# Designing a minibinder against a Streptomyces DUF2771 protein

The surface covered by the binder is made of neighbouring strands, a short helix and the loops around them, on a DUF2771 family protein from Streptomyces. The binder is 68 residues long and meets this surface with its second and third helices. All structures and binding outcomes here are computational predictions, and none comes from an assay.

Target: MTVAFLSGTRRRATAAVAVVGAGLLTLTACEKPTPVATLTIGTESVNTEAACYNDGKPLAKDVYDACMKETGKTLEVDPDLPLRIGVDPAIAENGWVLGVEGSLSNEAEESKKTYQSVNSRAFFPPGGQDKLRLQVVEVKNQQPVGVWQFQLKKKG

Starting binder: VKILRIFLDGGNEEELLEFLRENEDFFRYFIDLLKENGDDSDESLIIMFIFFVYIRRKFREFIRRRQQ

Each mutant is made from, and compared with, the working design, meaning the best binder so far.

## Helix 3 and the loop before it

What does Ile47Met + Tyr54Phe do?

Prediction: The pair is tolerated, and the working design stays. Binder residue 47 shifts from the target's Ala122 to Asn119. Phe54 loses tyrosine's hydrogen bond to the backbone of target Phe123 but still rests against Phe123 and Pro125, suggesting that the hydroxyl is dispensable.

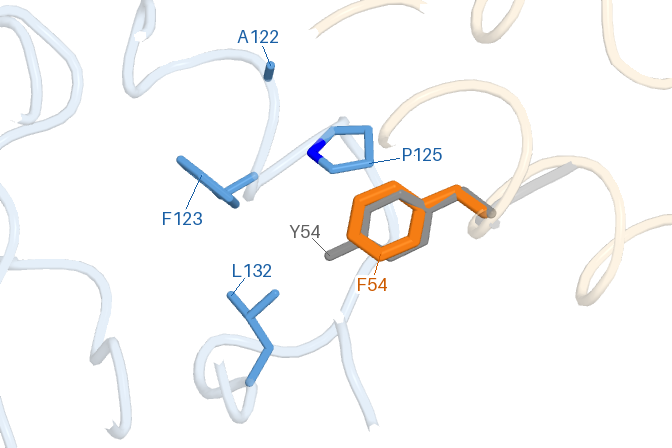
Tyr54Phe beside target Ala122, Phe123, Pro125 and Leu132, with the old side chain gray, the new one orange and target residues blue. Dashes in these pictures mark polar contacts in a single prediction; some don't hold up in repeat predictions, and the text doesn't count them.

How does Glu43Ala + Ile50Phe fare?

Prediction: The modelled interaction gets weaker. Glu43 lies against target Ser117 and Val118 and hydrogen-bonds to the Asn119 backbone, whereas alanine only grazes the strand. Phe50 keeps isoleucine's contacts with target Ala122 and Phe123 and adds Val100. Elsewhere, binder Tyr29 loses its bond to the target's Phe124 backbone. Either mutation could be responsible.

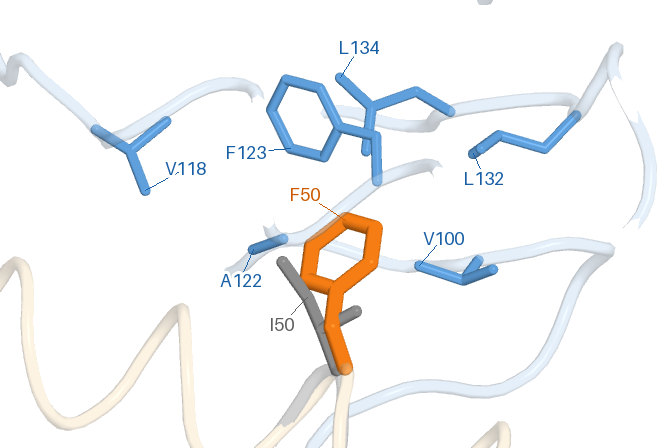
Ile50Phe among target Val100, Val118, Ala122 and Phe123.

What about Asp40Thr?

Prediction: Binding is essentially unchanged in the model. This binder loop residue goes from brushing target Gln116 to having no lasting contact, so it probably contributes little.

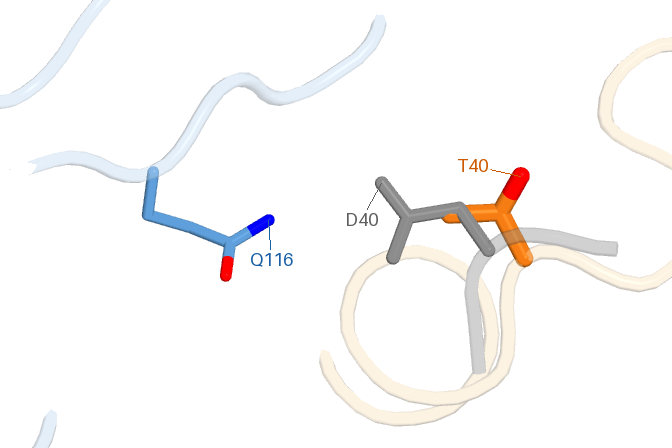
Asp40Thr near target Gln116.

What follows from Glu43Asp?

Prediction: This mutation is predicted to diminish binding. Aspartate keeps the charge but hydrogen-bonds to target Gln116, giving up the Asn119 backbone bond and the packing on Ser117 and Val118. The new bond apparently does not compensate.

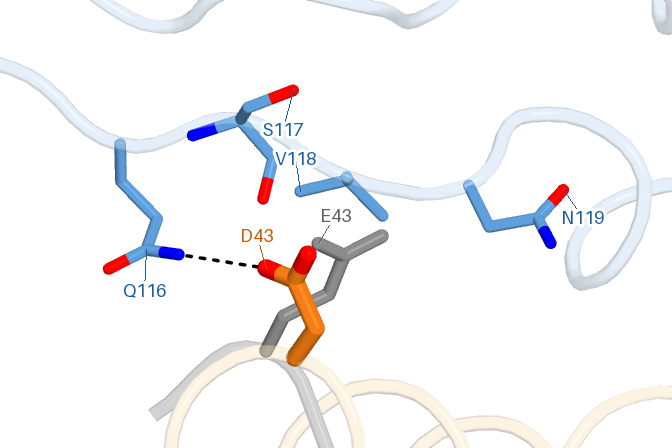
Glu43Asp beside target Gln116, Ser117, Val118 and Asn119.

## Helix 2 and the target's proline loop

How does the interface respond to Tyr29Gln?

Prediction: The mutation is predicted to be damaging. Tyr29 hydrogen-bonds to the backbone of target Arg121 and Phe124 and lies against Arg121, Pro125 and Pro126. Glutamine retains only the Arg121 bond and the Pro126 contact. Aromatic rings stack well on proline, so tyrosine probably supplies both a fitting surface and a well-placed polar group.

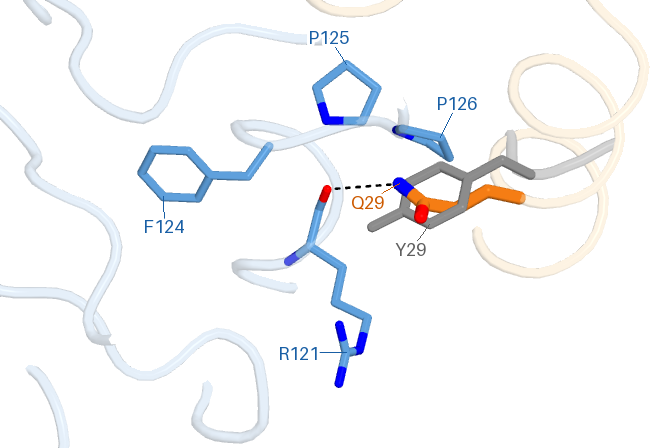
Tyr29Gln beside target Arg121, Phe124, Pro125 and Pro126.

## Along helix 3 and out to the N-terminus

What happens with Phe49Gln + Tyr54Phe?

Prediction: The modelled interaction holds about level. Phe49 covers target Gly99, Val100 and Ser103 through Ser105. Glutamine instead touches Ser105 and Ala108 and hydrogen-bonds to the Glu109 backbone. Phe54 again lacks the Phe123 bond, but here also reaches target Val100 and Leu132. These new contacts may offset the losses.

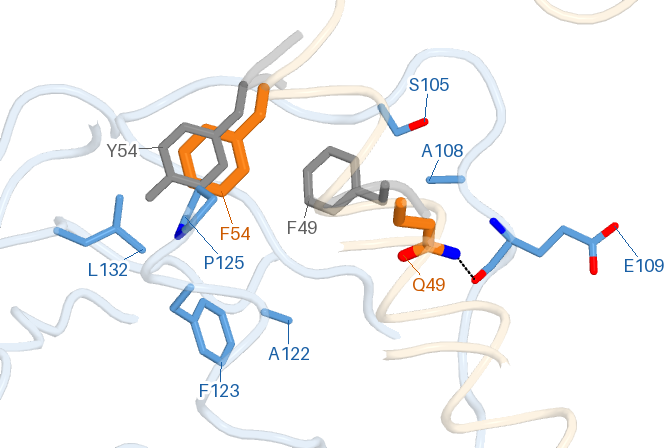
Phe49Gln + Tyr54Phe with target Ser105, Ala108, Glu109, Phe123, Pro125 and Leu132.

What comes of Val1Ser?

Prediction: It is predicted to strengthen binding, and this mutant becomes the working design. Neither side chain at the binder's N-terminus makes lasting contact with the target. A hydrogen bond appears between binder Arg57 and target Gln129, but the contacts do not explain how a change at position 1 would help.

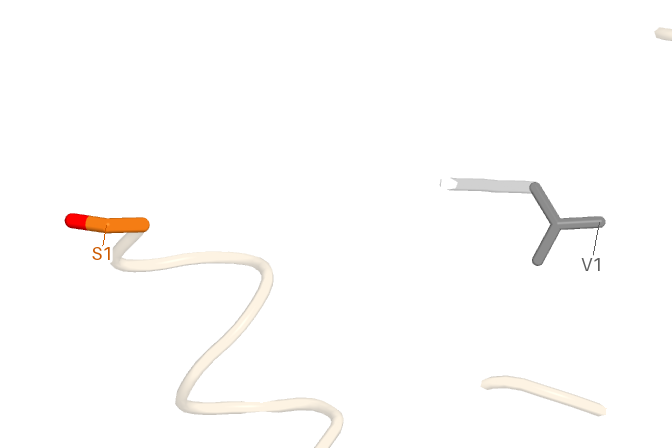
Val1Ser, with the old binder overlaid on the new pose and no target residue near enough to draw.

How does Phe49Glu compare?

Prediction: It is predicted to be tolerated, and Phe49 stays. Like glutamine, glutamate trades the ring's broad contact for target Ser105, Ala108 and a bond to the Glu109 backbone. This site seems to accept either nonpolar packing or a polar alternative. The bond from binder Arg57 to target Gln129 disappears with no evident net cost.

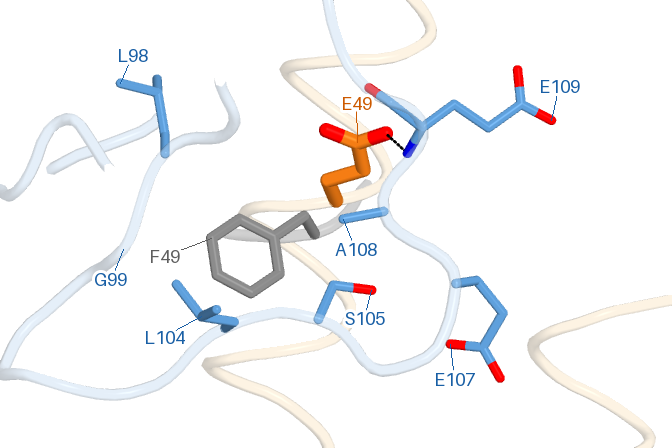
Phe49Glu near target Leu98, Gly99, Ser105, Ala108 and Glu109.

What is the effect of Asp42Tyr?

Prediction: Modelled binding stays much the same, so Asp42 remains. Its salt bridge to target Lys113 gives way to tyrosine packing on Gln116, while binder Ile46 loses touch with Gln116. The salt bridge therefore looks replaceable.

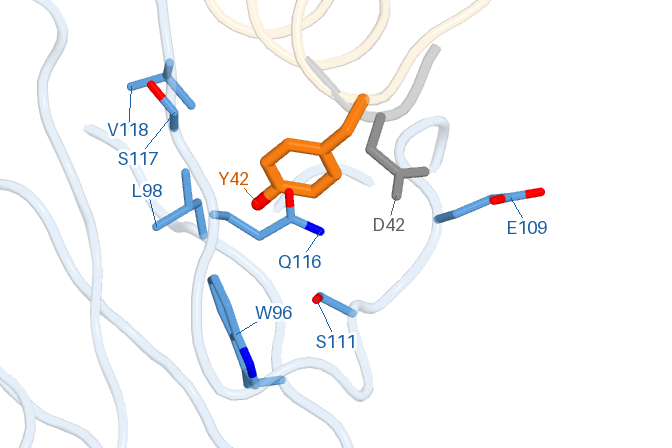
Asp42Tyr near target Trp96, Leu98, Glu109 and Gln116.

## Both helices, around the target's Ala122 and Glu109

What does Phe30Tyr + Leu45Arg bring?

Prediction: The pair is predicted to be advantageous, and both mutations join Ser1 in the working design. Tyr30 preserves the ring's packing on target Ala122 and Pro125 and adds a hydrogen bond to the Ala122 backbone. Leu45 only skims target Ala108, whereas the long, positive arginine forms a salt bridge with Glu109. Either addition could help, and neither is tested alone.

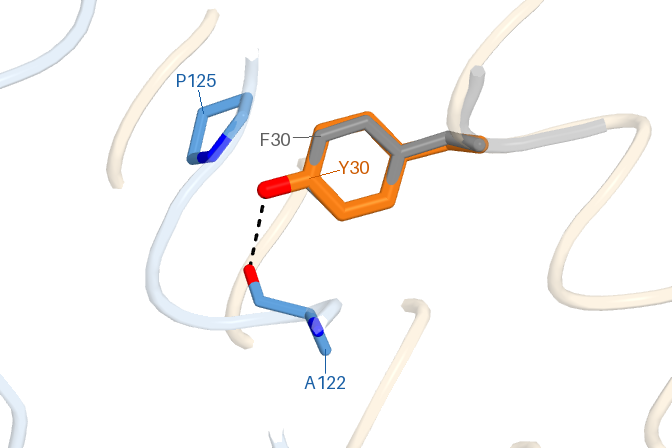
Phe30Tyr beside target Ala122 and Pro125.

How does Leu33Tyr + Val53Ser turn out?

Prediction: The modelled interaction gets much weaker. Tyr33 keeps leucine's contacts with target Arg121 and Ala122 and adds a hydrogen bond to Asn119. Ser53 still touches target Val100, but offers less nonpolar surface than valine. Binder Tyr29 loses its bond to the target's Phe124 backbone, and binder Glu43 and Phe49 also shed contacts. Added bulk at 33 or polarity at 53 may unsettle the fit.

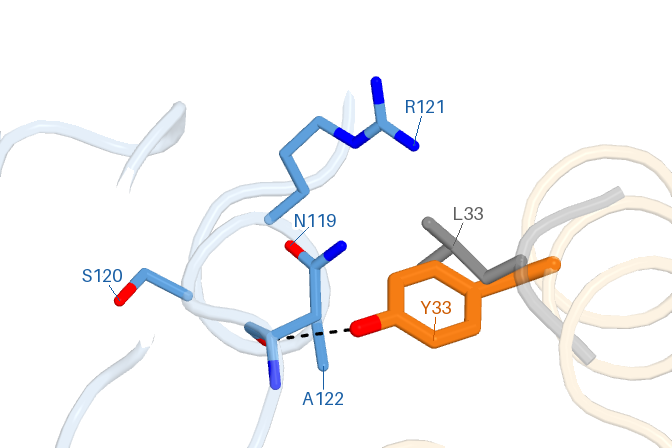
Leu33Tyr beside target Asn119, Ser120, Arg121 and Ala122.

## The start of helix 3

What does Glu43Asn do?

Prediction: It is tolerated, and Glu43 stays. Asparagine loses the packing on target Ser117 and Val118 but keeps the Asn119 backbone bond, and binder Asn37 gains a bond to Asn119 too. Asparagine is uncharged and about as short as aspartate, so bonding to Asn119 seems to matter more than charge or length.

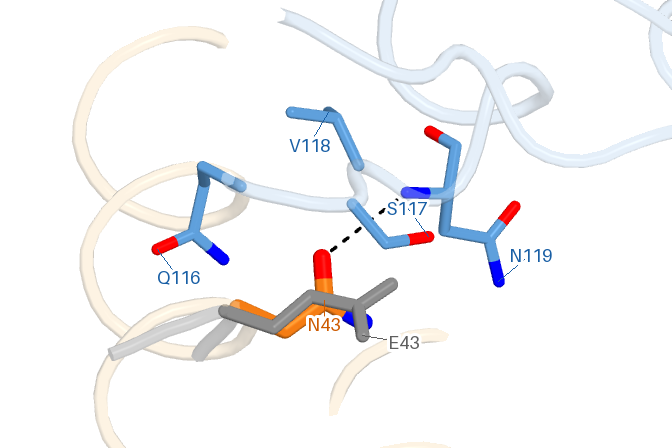
Glu43Asn beside target Gln116, Ser117, Val118 and Asn119.

And Ile6Asp + Glu43Asn?

Prediction: Modelled binding neither rises nor falls appreciably, and the working design stands. Position 6, in the binder's first helix, has no lasting target contact before or after. Binder Asn43 and Asn37 again bond to target Asn119.

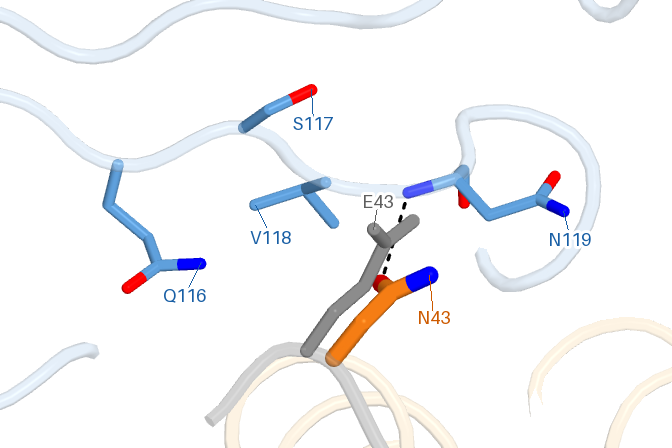
Glu43Asn near target Gln116 through Asn119.

## Helix 1 and sites along helices 2 and 3

What results from Ile6Asp + Glu15Asp?

Prediction: The pair is predicted to be neutral and is not kept. Neither binder position engages the target with its old or new side chain, which probably explains the indifference.

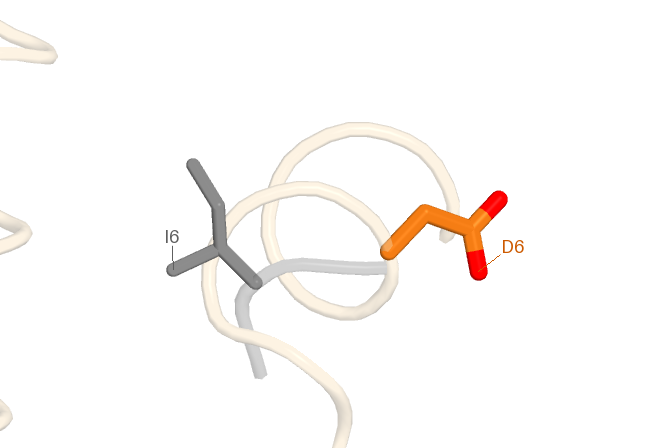
Ile6Asp, with the old binder overlaid on the new pose and no target residue close enough to show.

How does Phe52Met fare?

Prediction: The modelled interaction is about as strong as before, and Phe52 stays. Although it sits in helix 3, neither this residue nor its nonpolar replacement holds a contact with the target.

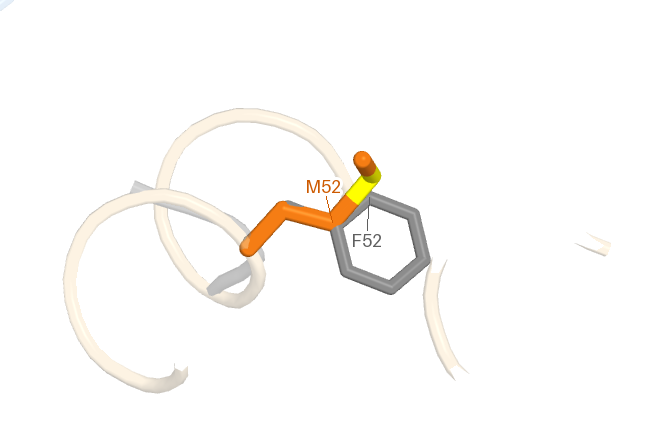
Phe52Met, with no target residue near enough to draw.

What happens with Tyr30Trp + Val53Asn?

Prediction: The pair is predicted to weaken binding sharply. Trp30 still lies on target Ala122 and Pro125 but loses the Ala122 backbone bond, and polar Asn53 hardly reaches target Val100. Binder Tyr29 again loses its bond to the target's Phe124 backbone. Both mutants with a polar residue at 53 suffer heavily, but each also enlarges a helix 2 residue, so the cause remains open.

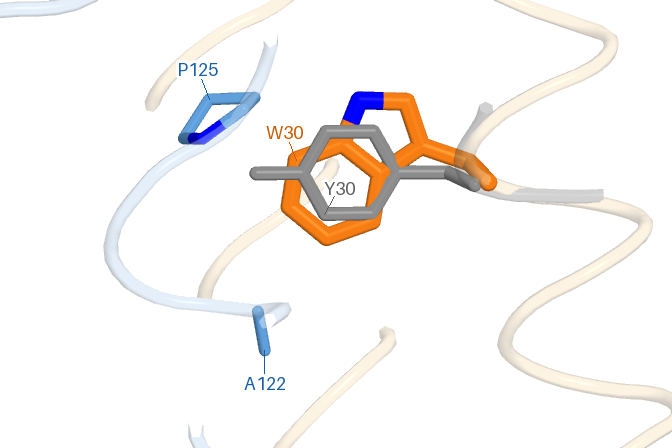
Tyr30Trp beside target Ala122 and Pro125.

## The interface as a whole

The best design carries Val1Ser + Phe30Tyr + Leu45Arg. It is predicted to bind more strongly than the starting binder, and its interface is modelled with confidence.

Final binder: SKILRIFLDGGNEEELLEFLRENEDFFRYYIDLLKENGDDSDESRIIMFIFFVYIRRKFREFIRRRQQ

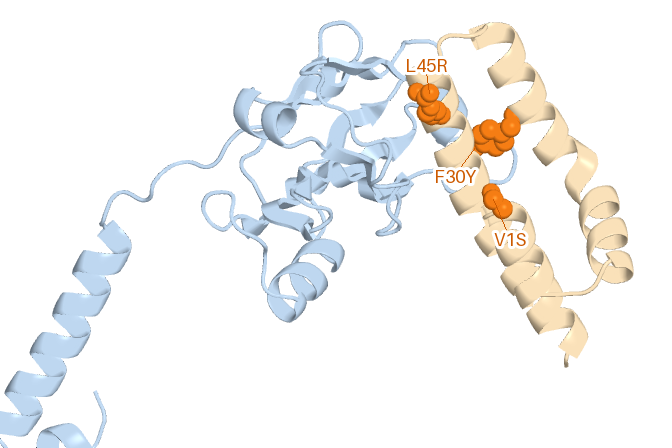
The final complex, with the target pale blue, the binder pale orange and side chains that differ from the start as orange spheres.

The predictions favor a binder that covers the target's Arg121 to Pro126 stretch with nonpolar side chains while hydrogen-bonding to its backbone. Binder Phe26, Tyr29, Tyr30 and Leu33 do this from helix 2. Tyr29 has the clearest support, since every mutant that loses its bond to target Phe124 is predicted to bind more weakly.

On helix 3, the predictions favor glutamate or asparagine at 43, bonded to the target's Asn119 backbone. Ile46, Ile50 and Val53 cover the nonpolar patch formed by target Leu98, Val100, Val118 and Phe123. Arg45, facing target Glu109, is favored in combination with Tyr30, and Ser1 is favored for unclear reasons. There is more freedom at binder position 42, at 49, which accepts glutamine or glutamate, and at 54, where phenylalanine can serve.

The models argue against glutamine at 29, aspartate at 43 and the pairing of Ala43 with Phe50. They argue most strongly against a polar residue at 53 combined with a bulkier one at 30 or 33.